# Substitutions in a minibinder against RuvC

The target is the crossover junction endodeoxyribonuclease RuvC, the bacterial enzyme that cuts Holliday junctions during recombination.

Target sequence: MRILGIDPGIERTGWAVIDASRGASKALAYDCIMTGRGLPLETRLVTIFTSLRRIIKTHKPRQSAIEKLYFSANVKTALTVGHARGVVLLALALENLPVFHYNPLEIKLAVSGYGRADKSQVKKMVNFLLHLDAQIKIDDVSDALAVALTHAAIKKPE

Starting binder, 67 residues in three helices: MDPEDRAFERLFDRVEKVLYSDDPNSPKAEAEKEELYVEWKRLRRRRIRRLWREGGNGEFARRLLAN

Folding the sequences together gives this model.
């Protein structure tokens, strides 16, 4: 089953499609939706929306996974992530794609087994489990891959 | 340091070494990855059982063990 993982952000929205099986998962496609800082917010949101719908239509995932937005010490960061997250959720809903939410601890436990794992350790486990090269490109989308792997680890096949 | 935490830290160091080795796709490196995967599965299952007994993330831990 194909799972779409998403890490929303205004400038960069990471996305990944994995093919999940009981023994192993494979990364089928992953990249980042980029928007320019010089563009109006509404234009950047349209870009995220239209790009994500095209990704869904191209790769035909059956389920999606996204990290919960829990706590932010920075209100400005929370608002910008919230805008991108809202657009992402809208695109998923219009494409009739079920959405599953995971918090940071759940992701760390599923991907590493170690709740105290730092971001670097989680990224290494993502690369390891999916047999990916440790390239600069993977750093931009590792959170999207991690949330997709988390859903793969606890989901039932449909 | 908790012995299980130490085991995870050692495993992550070994994973890093194989991923960033001179030839990470060699037969030797692939054999090491297989060993690390088996060890990781064992450590993860052990930690998750412990968390389930302690109740902290019990429902998520239970679902992870069931799969």
């Amino acid at each position: 089953m194909r799972i779409l993982g998403i890490d929303p952000g205004i400038e960069r929205t990471g996305w990944a499609v994995i093919d999940a099986s009981r023994g192993a998962s494979k990364a089928l496609a992953y990249d980042c939706i980029m928007t320019g800082r010089g563009l109006p917010l509404e234009t950047r949101l349209v870009t995220i929306f239209t790009s994500l719908r095209r990704i869904i239509k191209t790769h035909k995932p059956r389920q999606s996974a996204i990290e919960k937005l829990y706590f932010s010490a920075n209100v400005k960061t929370a608002l910008t992530v919230g805008h991108a997250r809202g657009v992402v959720l809208l695109a998923l809903a219009l494409e009739n794609l079920p959405v599953f939410h995971y918090n940071p601890l759940e992701i760390k436990l599923a991907v590493s087994g170690y709740g105290r794992a730092d971001k670097s350790q989680v990224k290494k486990m993502v690369n390891f489990l999916l047999h990916l090269d440790a390239q600069i490109k993977i750093d931009d989308v590792s959170d999207a891959l991690a949330v997709a792997l988390t859903h793969a680890a606890i989901k039932k096949p449909e | 340091m908790d012995p299980e935490d130490r085991a995870f830290e050692r495993l992550f160091d070994r994973v890093e070494k194989v991923l960033y080795s001179d030839d990470p796709n060699s037969p030797k490196a692939e054999a090491e990855k297989e060993e690390l995967y088996v060890e990781w599965k064992r450590l993860r299952r052990r930690r998750i059982r412990r968390l389930w007994r302690e109740g902290g993330n019990g429902e998520f831990a239970r679902r992870l063990l069931a799969n």

The site on RuvC takes in a helical stretch from L105 to S112, the following loop with G113 and Y114, a helix carrying Q121, K124, M125, F128 and L129, and a C-terminal helix with A153 and I154. All structures here are computed, as are the binding outcomes drawn from them; nothing is measured. Substitutions are always in the binder, and each design is built on and compared with the best design so far.

1. Per the model, R47M probably impairs recognition of RuvC. The arginine, in helix 2, only grazes target G113 and Y114, and methionine does the same. Nearby, the hydrogen bond to target Y114 passes from binder E9 to D5, but the contacts do not clearly explain the loss. R47 stays.

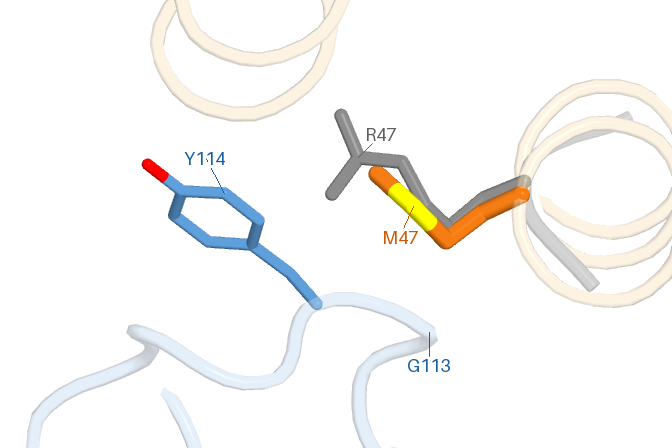
R47M beside target G113 and Y114, with the old side chain in gray, the new one in orange and target residues in blue. In every panel, a dashed line is a polar contact in that particular model; the description keeps to bonds found in a majority of the models.

2. The E16G variant is predicted to bind better. The glutamate, in helix 1, lies against target K124 and forms a salt bridge with it, whereas glycine hardly reaches the lysine. No new contact accounts for the gain, though an exposed salt bridge may not repay the cost of desolvating and ordering its partners. E16G is carried forward.

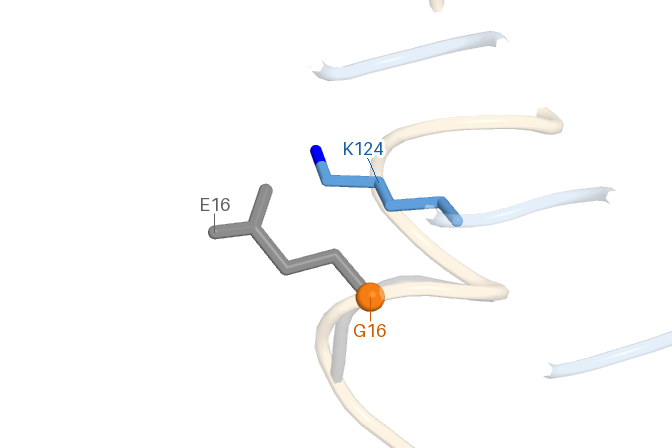
E16G with target K124.

3. E9A takes predicted binding down against the best design so far. From helix 1, the glutamate rests on target Y114 and hydrogen-bonds to both Y114 and Q121. Alanine has no lasting contact, and a new one between binder N57 and target L105 apparently cannot make up for the missing polar interactions. E9 stays.

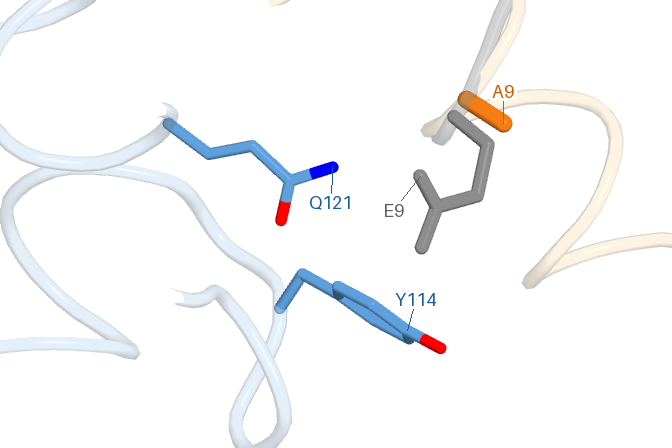
E9A with target Y114 and Q121.

4. G56E looks like a wash in the prediction. This loop position makes no persistent contact with RuvC as either glycine or glutamate, which is probably why the added charge matters so little. The substitution is not kept.

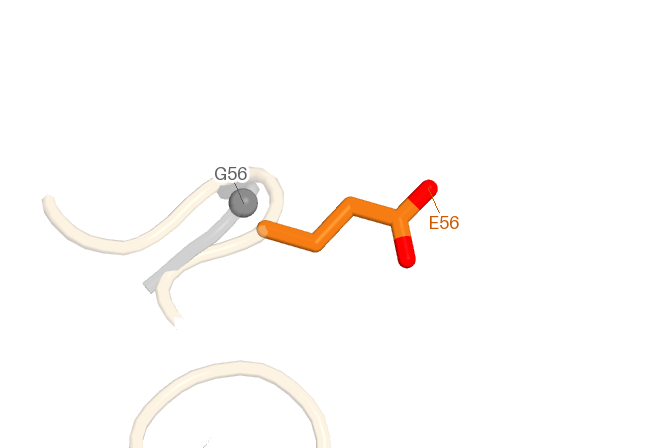
G56E, with no target residue near enough to draw.

5. With N25D, the computed affinity stays where it was. The residue sits in the loop between helices 1 and 2, and neither the amide nor the carboxylate engages the target. N25 is retained.

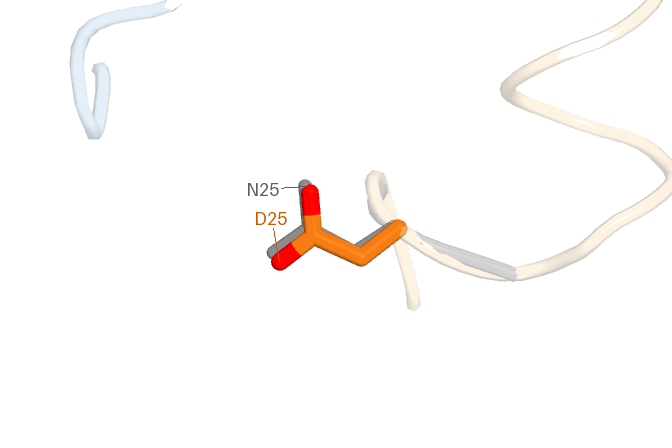
N25D, with no target residue within drawing range.

6. Once Y37V is in place, the binder is expected to hold RuvC more loosely. The tyrosine, in helix 2, covers both target F128 and L129, while valine reaches only F128. A short, branched side chain seems unable to span this hydrophobic pair, and Y37 stays.

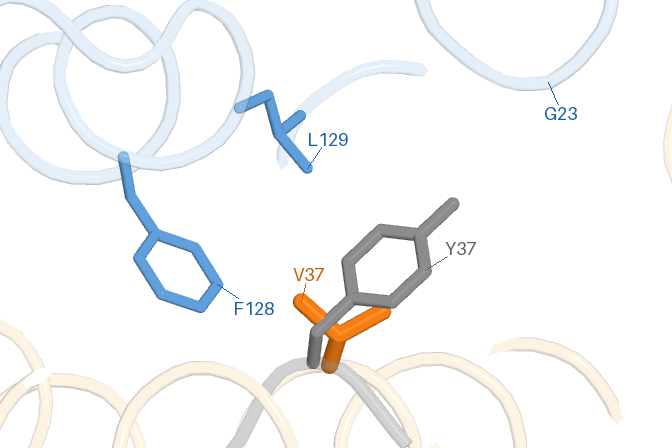
Y37V with target G23, F128 and L129.

7. According to the model, F8M probably weakens recognition. Both side chains lie against target G113 and Y114 from helix 1, so the partners alone do not explain it. A flat, rigid ring may fit over a glycine and beside a tyrosine better than a flexible thioether does. F8 stays.

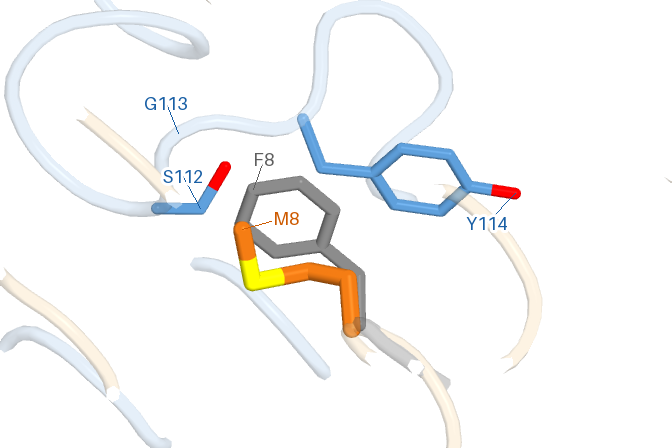
F8M with target S112, G113 and Y114.

8. The variant with L51Y and L64I is predicted to bind better. In helix 2, the tyrosine keeps the leucine's contact with target L109. In helix 3, the isoleucine still meets target A110 and I154 but loses A153. Around them, binder F60 leaves target Y102 and T150 and picks up L109, binder N57 gains a hydrogen bond to target E106, and binder N67 stops leaning on A153. Farther off, binder V15 gains contact with target M125. The benefit may come from this resettling, and neither substitution can be credited alone. Both are carried forward with E16G.

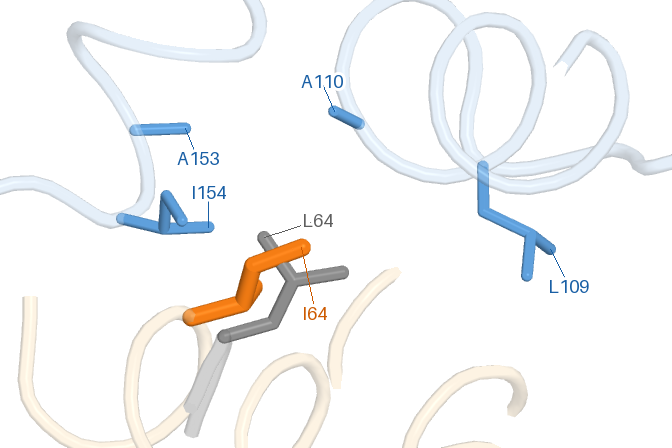
L64I with target L109, A110, A153 and I154.

9. R44Q leaves predicted binding flat against the best design so far. The arginine, in helix 2, hydrogen-bonds to the backbone of target A110 and sits against G113. Glutamine does both and adds a bond to the L109 backbone, while binder I64 picks up target A153. The position seems to call for a hydrogen-bond donor more than a charge. R44 is retained.

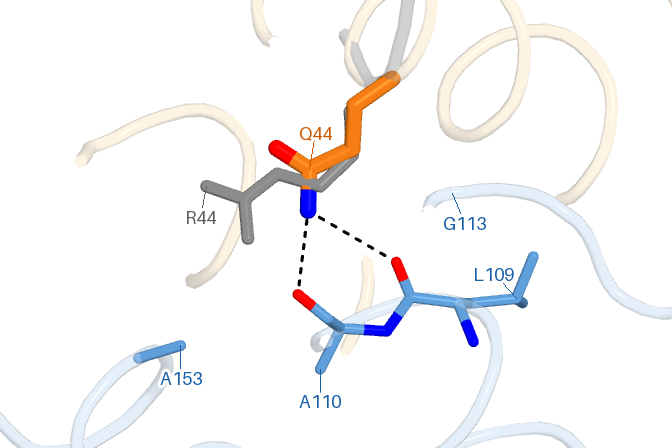
R44Q with target L109, A110, G113 and A153.

10. F8M with Y37I looks like a step backward in the model. Methionine again keeps target G113 and Y114, and isoleucine, like valine, holds target F128 but loses L129. Their shares cannot be separated here, but the result agrees with the earlier removal of each ring. Neither is kept.

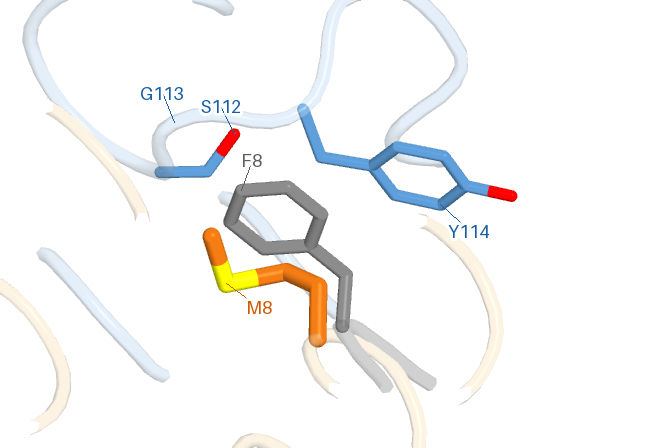
F8M shown alongside target S112, G113 and Y114.

11. With F60K, the predicted affinity falls sharply. The phenylalanine, in helix 3, nestles among target E106, L109 and I154. Lysine holds none of these, despite the available negative charge of E106, and the hydrogen bond from binder N57 to E106 goes too. The ring probably anchors this end of the binder by bridging two target helices. F60 stays.

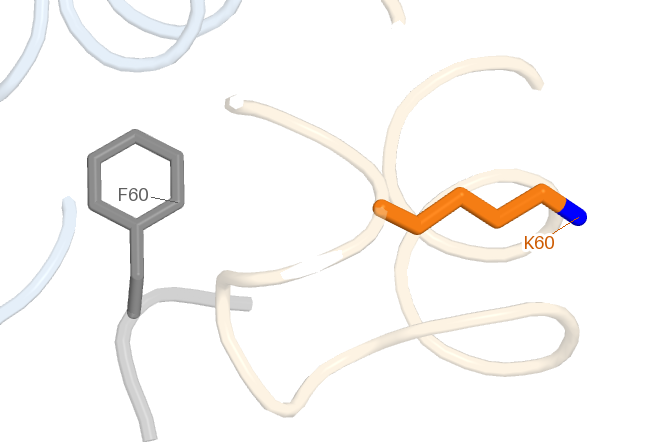
F60K, with the old binder superposed on the new pose and no target residue near enough to draw.

12. Once R44K and N67Q are introduced, the binder is expected to bind as before. Lysine preserves the hydrogen bond to the target A110 backbone and the G113 contact, and also rests against A110. At the binder's C-terminus, glutamine trades the asparagine's bonds to the backbone of target A153 and K155 for simple contact with A153. Those terminal bonds may be dispensable, unless the two changes offset each other. Neither is kept.

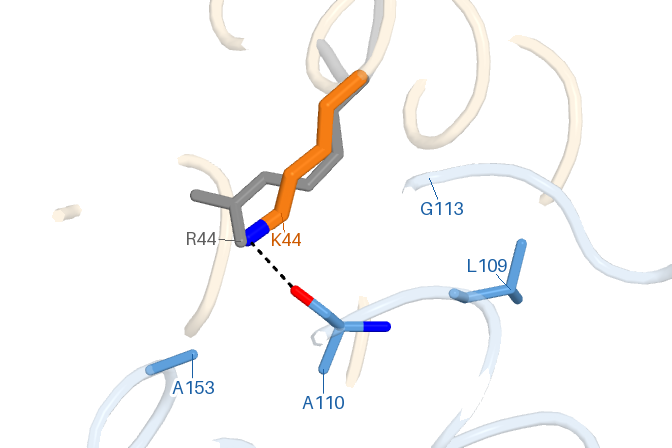
R44K with target L109, A110, G113 and A153.

13. Per the model, E9N with R47V probably leaves recognition intact. Asparagine keeps the hydrogen bond to target Q121 but gives up Y114, which now bonds to binder D5. Valine, like the arginine, only skims the target, and binder F60 and I64 gain target A110 and A153, respectively. Set beside E9A, this suggests that a polar link to Q121 is what counts at position 9, although the paired change leaves that uncertain. Neither is carried forward.

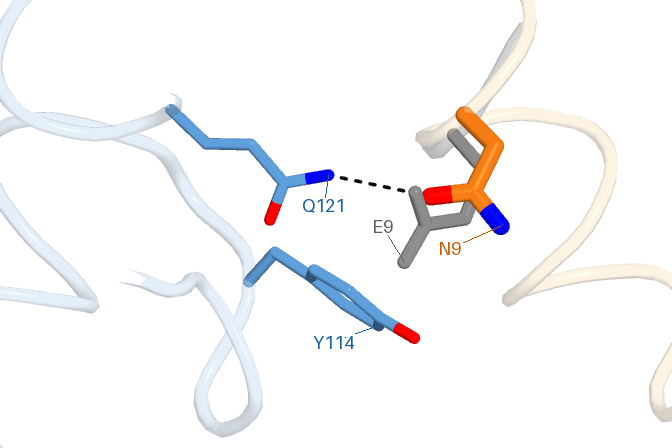
E9N with target Y114 and Q121.

14. The F12Q variant is predicted to bind worse. From helix 1, the phenylalanine fits among target S112, Y114, Q121 and M125. Glutamine keeps Q121 and M125 and gains a backbone hydrogen bond with target K124, but loses S112 and Y114. Binder W40 also loses its packing against S112 while bonding to the target V111 backbone, and binder R44 settles against target A110. The new contacts seem a poor exchange for the ring's nonpolar surface. F12 stays.

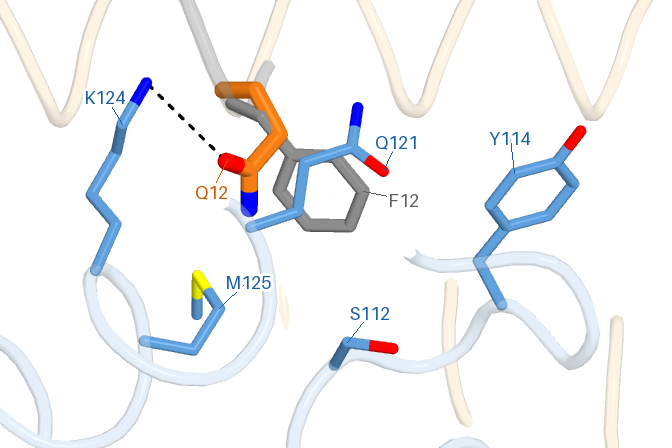
F12Q with target S112, Y114, Q121, K124 and M125.

15. Y37F keeps computed binding level with the best design so far. Phenylalanine covers target F128 and L129 just as tyrosine does. Together with the valine and isoleucine variants, this points to the ring as the useful part, with the hydroxyl adding little. Y37 is retained.

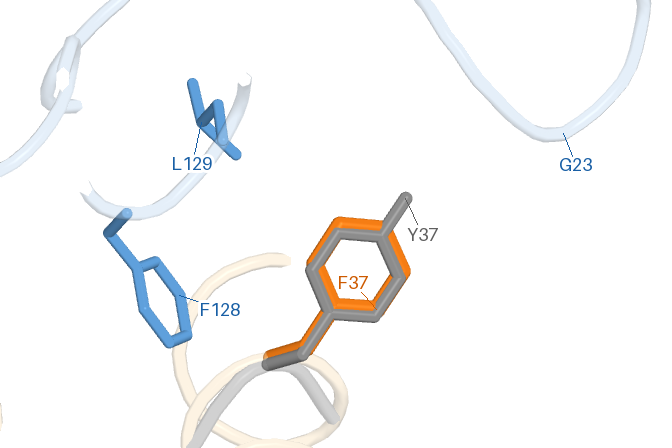
Y37F with target G23, F128 and L129.

16. F12Q with N67R looks like a setback in the prediction. Glutamine touches target Q121 and hydrogen-bonds with K124, but loses S112, Y114 and M125. Binder E9 also lets go of Y114, and binder W40 and R44 shift as they do with F12Q alone. The terminal arginine keeps the bonds to the target A153 and K155 backbone and adds one to A152, apparently too little to offset the missing ring. Neither is kept.

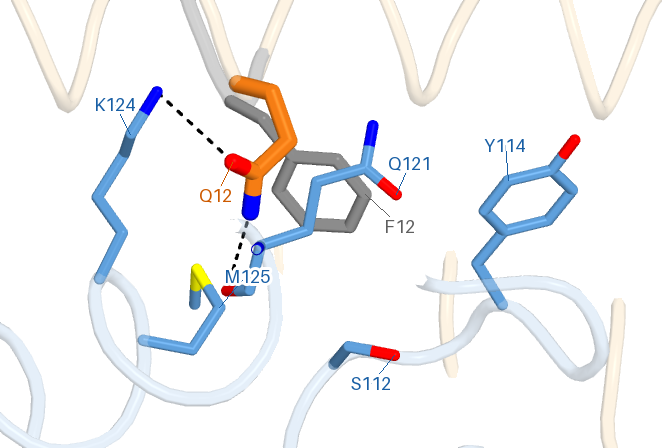
F12Q shown among target S112, Y114, Q121, K124 and M125.

The best design overall is design 8, which carries E16G, L51Y and L64I. It is predicted to bind far better than the starting binder, and its interface is modelled with confidence.

Final sequence: MDPEDRAFERLFDRVGKVLYSDDPNSPKAEAEKEELYVEWKRLRRRRIRRYWREGGNGEFARRILAN

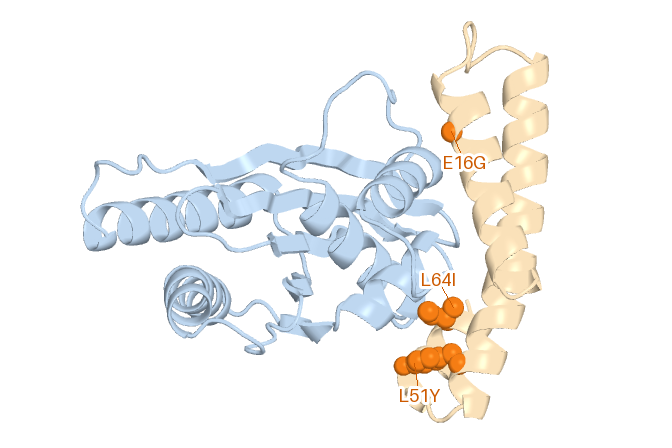
The whole final complex, with RuvC in pale blue, the binder in pale orange and the side chains that differ from the start as orange spheres.

Against this site, the predictions favor aromatic side chains spread over all three binder helices: F8 on target G113 and Y114, F12 between Y114 and M125, tyrosine or phenylalanine at 37 across F128 and L129, and above all F60 between L109 and I154. Binder W40 lies centrally, against target V111, S112, M125 and L129, but its role is untested.

Among the polar positions, they favor a side chain at binder 9 that can hydrogen-bond to target Q121, and they accept arginine, glutamine or, in a paired change, lysine at 44, each a donor to the target A110 backbone. They also prefer glycine to glutamate at binder 16, and Y51 with I64 to the two leucines, while acidic residues at loop positions 25 and 56 bring no gain. The changes they disfavor are alanine at 9, methionine at 47, and the exchange of an interface ring for an aliphatic, polar or charged side chain, even when that adds hydrogen bonds.